Minibinder variants against a bacterial CoA-binding domain protein

The target is a bacterial protein containing a CoA-binding domain. Its site is a largely nonpolar patch of helices and loops near the C-terminus. The binder is a helical chain of 78 residues.

Target: MDLKEIMNYKTYVVLGSTDNEEKYAYKIKKTLLENDCLAVGVPKDYQSIDEVPFEIDVLDFCINPKFGLELLKNSTKNIKAAVFQPGAENQDIENILKEKNIPFIKGCLLVGCSLYGKK

Starting binder: NNFLKKEELPELVEELYLKLMEVSKKNKGKRSRWMDMVIELADLVRELYKASEGEAREVRKKIRKLIDEIIREIEANQ

The two are predicted to dock like this:
Amino acid sequence: MDLKEIMNYKTYVVLGSTDNEEKYAYKIKKTLLENDCLAVGVPKDYQSIDEVPFEIDVLDFCINPKFGLELLKNSTKNIKAAVFQPGAENQDIENILKEKNIPFIKGCLLVGCSLYGKK
Amino acid sequence: NNFLKKEELPELVEELYLKLMEVSKKNKGKRSRWMDMVIELADLVRELYKASEGEAREVRKKIRKLIDEIIREIEANQ
């Protein structure tokens, strides 16, 4: 699985401060929406992953790894793939993703939108 | 090889992103200069794919300049 394949998905949950203009999580959500994807922020738009009211294709980790781990541990939602932004990766998160058979990459969804976005 | 083939540029952009991520471990979701540079490079590569023959020369010039700047950033942080 690579970044090009990730960008074929349509529904995204961005873990991070998606309401703060100074954060990459904000720009990622905005850019995904501009590229005809469905994107929401956790914990900002919904308090948890399981509260997201649609099927999740991509879970994007753009949050402190301790909080990302907590959010993932408490989730039972089906997730097709995950992406780690710089500094969000954590071995415990990766172990849970492996146990759940969720493929993951390190990458940038802004780069993905720029290279492979529909617009 | 003295020049970059258009079809090889997306992989190069992704490789440069991963290298910069490795050397810039302090960027924990905050905006950073290296991330902005790589995002700009990705935009230029997409622009090159859309460019007419007449436009492509100037776009390639910008791409080469930005790659050089990114490489200097990688070297400065090693």

At the start, binder helix 1 lies against target L3, P86, K106 to C108, L115 and Y116, while helix 2 runs from target Y24 to K119. All structures and binding effects here are computed, not measured. Each variant is built on and compared with the baseline, the best design so far.

1. Should the binder carry E14S+I39M+R46K, its predicted affinity falls. No reliable pose emerges, so the new contacts are unknown. In the baseline, E14 hydrogen-bonds to target Y116, I39 rests on target L110, and R46 bonds to the target's C-terminal backbone. Serine may be too short to reach Y116, but no change is isolated.

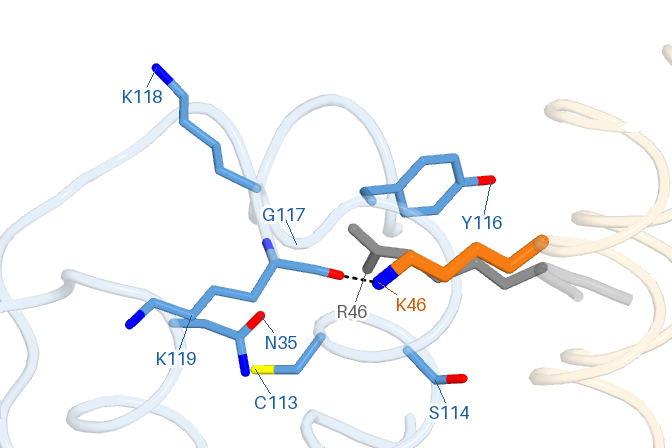
R46K near target S114, G117 and K119, with the old side chain gray, the new one orange and target residues blue. Each close-up shows one of several predicted models, with close polar atoms joined by dashes; the text counts only contacts that most of the models share.

2. As a result of V13L+R31Y+R46D, much of the modelled affinity is lost, and the pose is again uncertain. V13 normally touches target L115, while R31 has no steady partner. Aspartate cannot donate R46's hydrogen bonds to backbone carbonyls, a plausible but unproven cause.

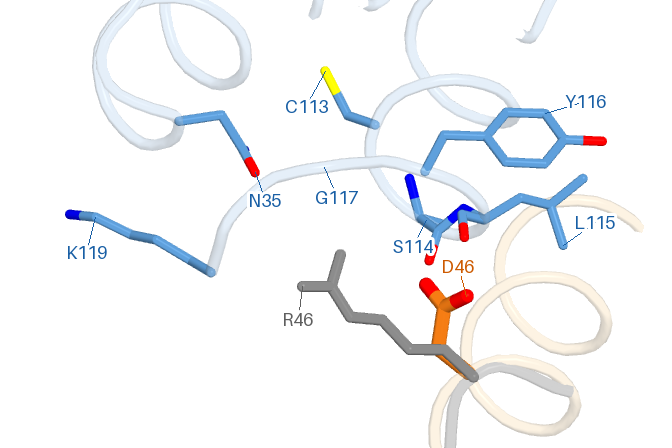
R46D overlaid on the baseline pose, near target C113, S114, G117 and K119.

3. Given M35R, the model expects greatly improved binding. Methionine lies against target Y24 and P86, whereas arginine keeps only Y24. Binder R46 also shifts, trading a backbone hydrogen bond to target C113 for one to L115 and easing off G117 and K119. Arginine may suit an aromatic neighbor while offering solvent a polar tip, though the contacts hardly explain so large a gain. M35R joins the baseline.

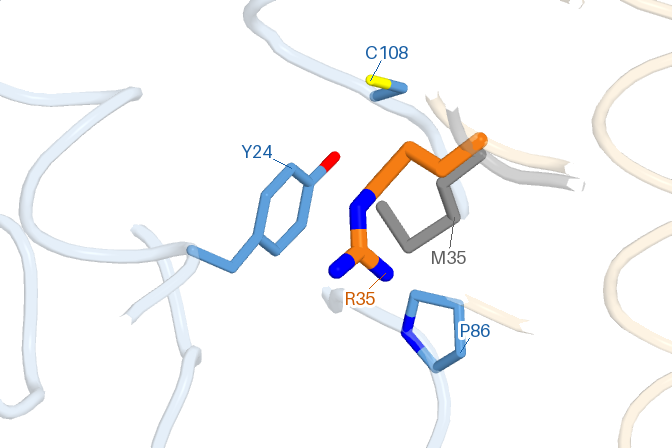
M35R beside target Y24, P86 and C108.

4. Carrying V13G, the modelled complex appears far less stable than the baseline and has no dependable pose. Glycine removes the side chain that meets target L115 and favors helices poorly, so both packing and helix 1 probably suffer.

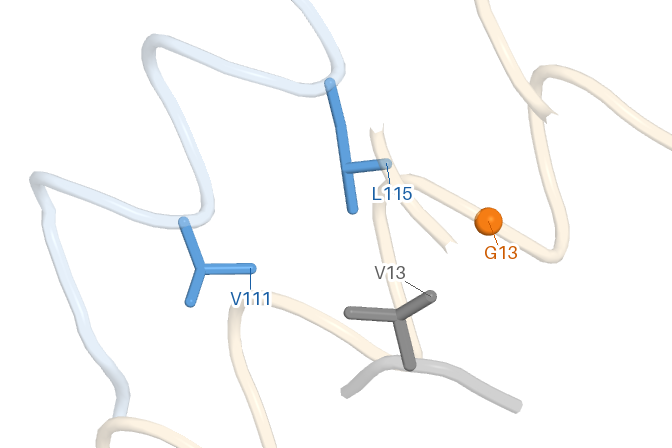
V13G overlaid on the baseline pose, near target V111 and L115.

5. Note on N2L+K5S+R46K: predicted affinity improves. Binder positions 2 and 5 make no steady target contact before or after. R46 bonds to the backbone of target S114, L115 and G117; lysine instead leans on S114 and bonds to the K119 backbone. Binder R35 gains contact with target P86, I39 with C108, and D36 hydrogen-bonds to Y24. Helix 2 may sit better, though credit cannot be divided. All three changes are kept, so R46K alone seems an unlikely explanation for variant 1.

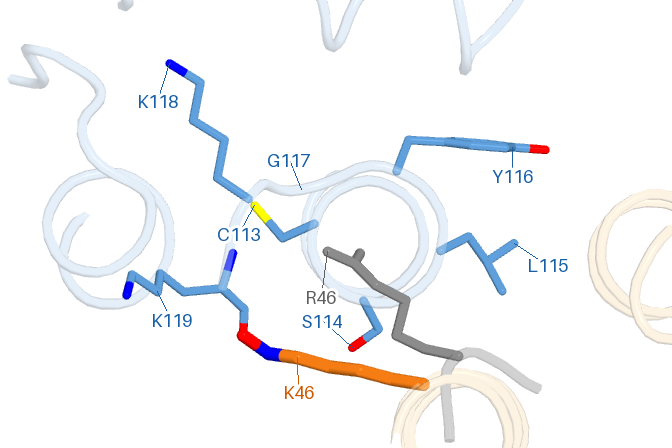
R46K beside target S114, L115, G117 and K119.

6. Should the binder carry Y17H+R33K+K50R, its predicted affinity drops sharply. Y17 spans target P86, G107 and C108; histidine keeps the last two and meets V111, but leaves P86, as does binder R35. Position 33 stays off the target, and position 50 only grazes target K119 either way. The smaller ring is the main suspect.

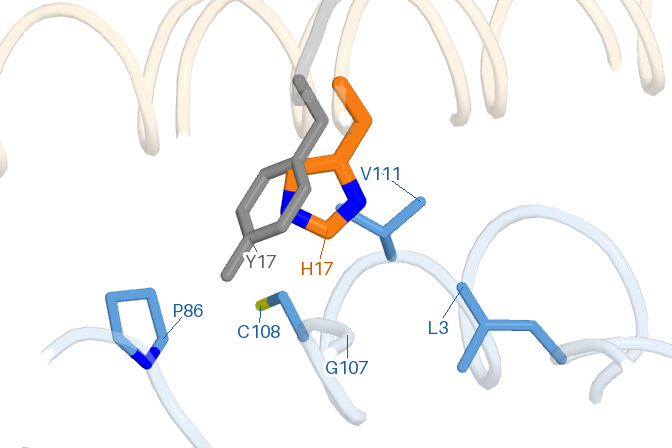
Y17H among target P86, G107, C108 and V111.

7. As a result of Y17H+S32T+K50R, computed affinity is greatly reduced. Of tyrosine's partners, histidine holds only target C108. Position 32 has no steady contact with either side chain, and R50 again just brushes target K119. The change at 17 again looks the likeliest cause.

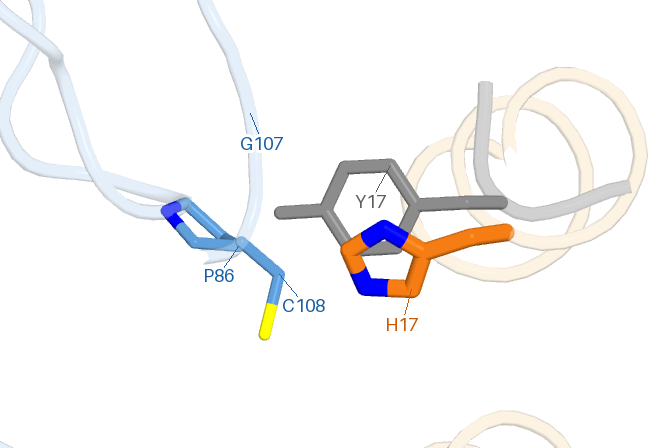
Y17H near target P86, G107 and C108.

8. Given L18D+K50R, the model expects improved binding. L18 scarcely reaches target K106, and aspartate has no steady partner. Where K50 only skims target K119, R50 hydrogen-bonds to its backbone. Arginine's reach may help anchor the target's end, and aspartate may suit the nearby lysine's charge, but neither is tested alone. Both enter the baseline.

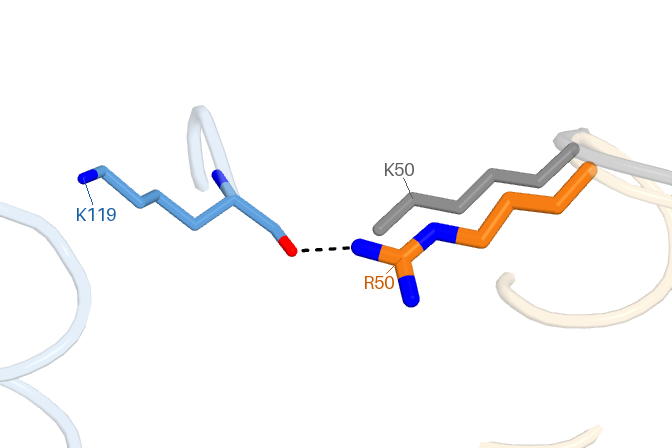
K50R beside target K119.

9. Carrying E11A+Y17H+I71L, the modelled complex appears much less stable than the baseline. Positions 11 and 71 stay clear of the target. H17 touches target G107 and bonds to the C108 backbone, but misses P86. Helix 2 loses hydrogen bonds from S32 and D36 to target Y24, and from R35 to target Q85. Histidine's new bond apparently does not compensate.

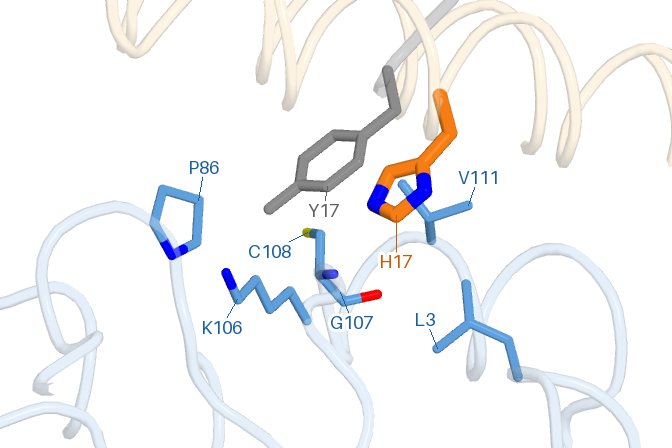
Y17H near target P86, G107 and C108.

10. Note on E14D+Y17R+I39L: predicted affinity weakens greatly, and the binder cannot be placed reliably. Each change alters an established contact: E14 with target L3 and Y116, Y17 with P86, G107 and C108, and I39 with C108 and L110. A shorter acid, a charge replacing a ring, or different branching could each be responsible.

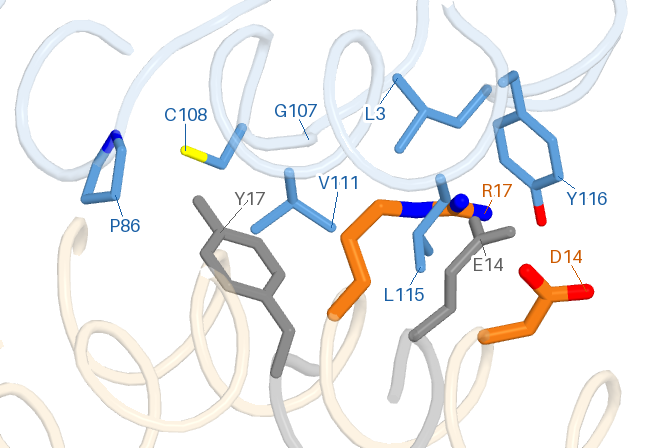
Y17R and E14D overlaid on the baseline pose, near target L3, P86, C108 and Y116.

11. Should the binder carry Y17H alone, its predicted affinity falls steeply. Histidine retains only target C108. Binder R31 also leaves target P86, and the bonds from S32 to target Y24 and R35 to target Q85 disappear. This change is enough to cause a large loss, probably because the smaller, more polar ring covers the target's P86 and G107 loops less well.

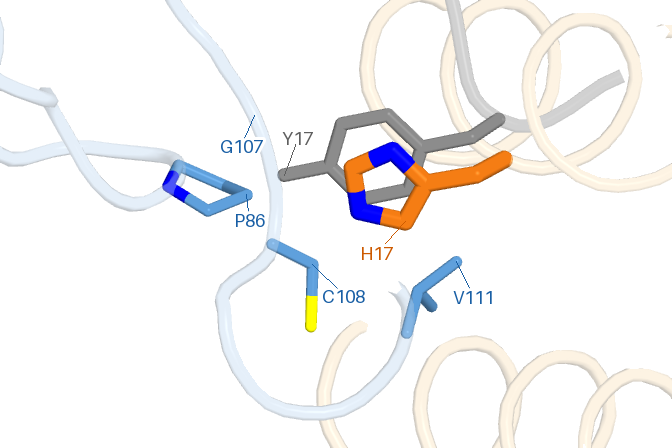
Y17H with target P86, G107, C108 and V111.

12. As a result of K28P+S32T+Y49F, much predicted affinity is lost. T32 keeps the backbone hydrogen bond to target Y24 and adds packing there, while positions 28 and 49 have no steady contact before or after. The contacts do not explain the loss; proline might distort helix 2.

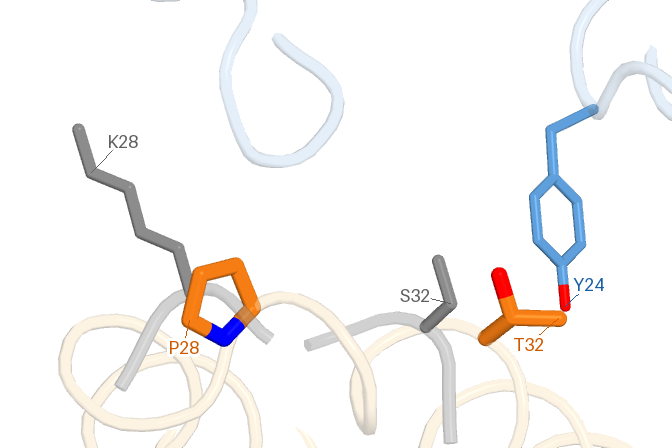
S32T and K28P, shown with target Y24.

13. Given Y17H+V23L+S32T, the model expects greatly diminished binding. H17 touches target L3, G107 and V111 and bonds to the C108 backbone, yet again misses P86. Position 23 stays off the target, T32 lacks serine's bond to target Y24, and binder E14 nears the like-charged target D2. Binder R35 and K46 lose their bonds to target Q85 and K119. Histidine's new partners seem a poor substitute for tyrosine's fit.

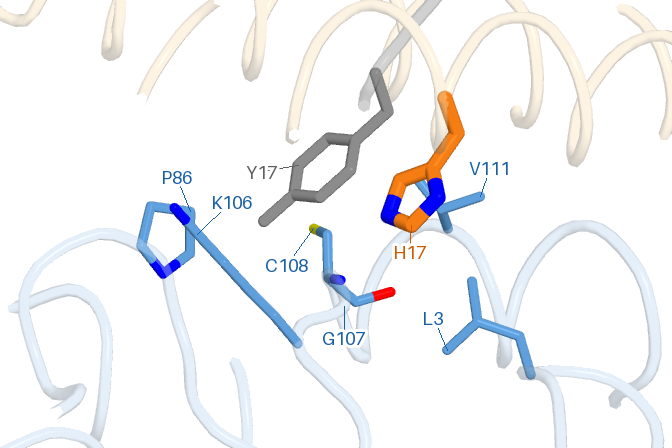
Y17H among target L3, P86, G107, C108 and V111.

14. Carrying Y17H+R64D, the modelled complex appears far less stable than the baseline. Position 64, on helix 3, makes no steady target contact. H17 keeps target G107 and C108 but not P86, and binder S32 loses its bond to target Y24. Y17H could account for this by itself.

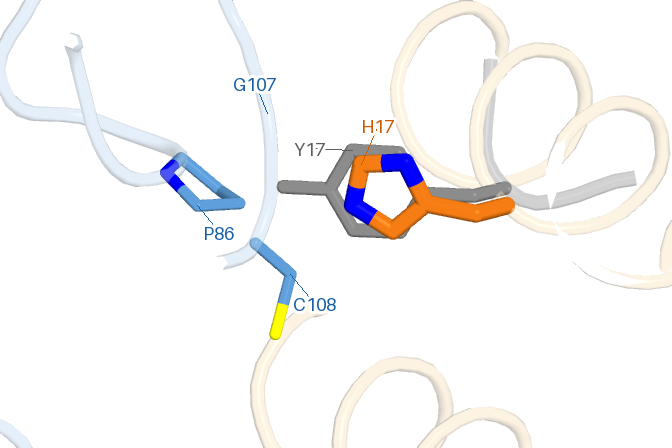
Y17H beside target P86, G107 and C108.

15. Note on Y17H+K25G+R31A: computed affinity weakens markedly. G25 removes a positive charge near target K106, and binder M21 gains contact with K106 and G107. H17 touches G107 and bonds to the C108 backbone, but binder positions 17, 31 and 35 all lose target P86, and the S32 and R35 hydrogen bonds go. Any relief of charge repulsion appears outweighed.

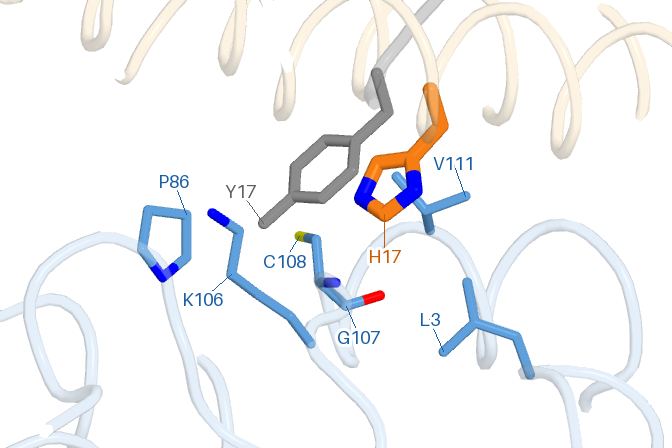
Y17H near target P86, K106, G107 and C108.

16. Should the binder carry I71L, its predicted affinity holds about steady. Neither side chain at this helix 3 position contacts the target steadily, and the conservative swap probably contributes little to the loss in variant 9. The baseline keeps isoleucine.

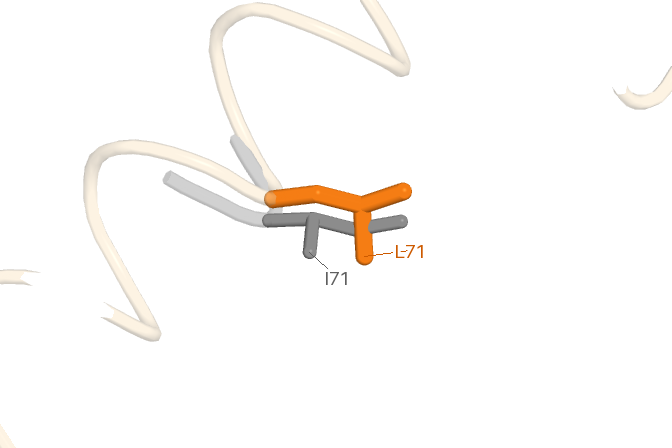
I71L, with no target residue close enough to draw.

17. As a result of P10Y, modelled affinity is greatly reduced. Like proline, tyrosine rests on target L115 and Y116, and it adds a bond to the L115 backbone; binder K46 gains one to target G117. However, binder E14 stops packing against Y116, and the bonds from S32 to target Y24 and R35 to target Q85 vanish. The bulky ring may shift the whole binder.

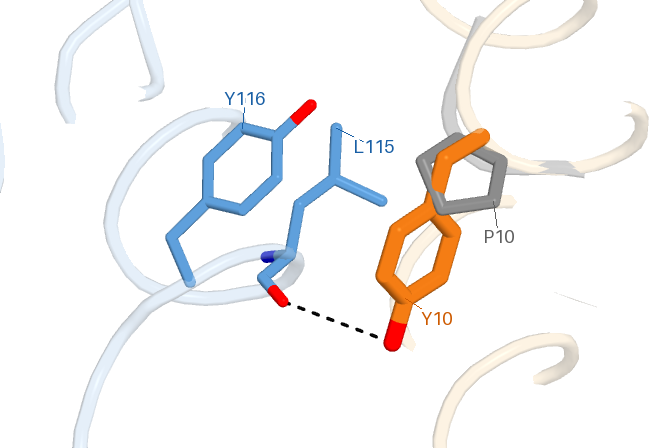
P10Y beside target L115 and Y116.

The best design is variant 8, which carries N2L+K5S+L18D+M35R+R46K+K50R. It has a confidently modelled interface and is predicted to bind far better than the start.

Final binder: NLFLSKEELPELVEELYDKLMEVSKKNKGKRSRWRDMVIELADLVKELYRASEGEAREVRKKIRKLIDEIIREIEANQ

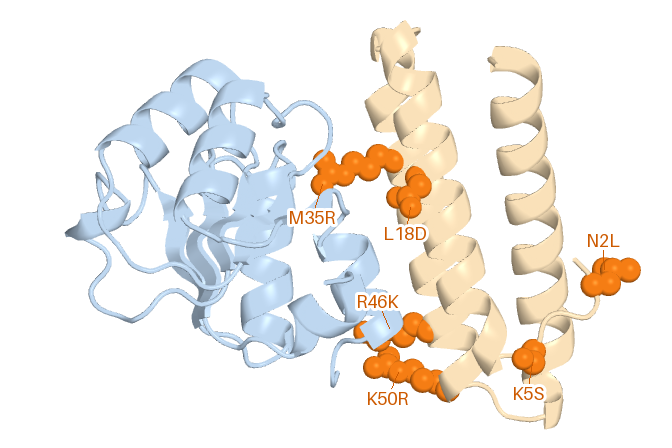
The final complex, with the target pale blue, the binder pale orange and side chains that differ from the start as orange spheres.

The predictions favor a nonpolar center with polar anchors around it. On binder helix 1, they favor tyrosine at 17 over target P86, G107 and C108, valine at 13 against L115, and compact proline at 10 against L115 and Y116. E14 bonds to target Y116, and M21 adds cover on P86.

On helix 2, the clearest preference is arginine at 35, which in the final model lies on target Y24 and P86 and bonds to Q85. Nonpolar I39, A42 and V45 cover target C108, L110, V111 and L115, while the S32 backbone and D36 bond to Y24, and D43 to S114; none of these is tested alone. Long basic side chains at 46 and 50 hold the target's K119 backbone, though both arrive alongside other changes.

The predictions argue against histidine at 17, glycine at 13 and tyrosine at 10, and less certainly against an acid at 46 or proline at 28. They favor keeping the fit across both helices over gaining a local hydrogen bond at its expense.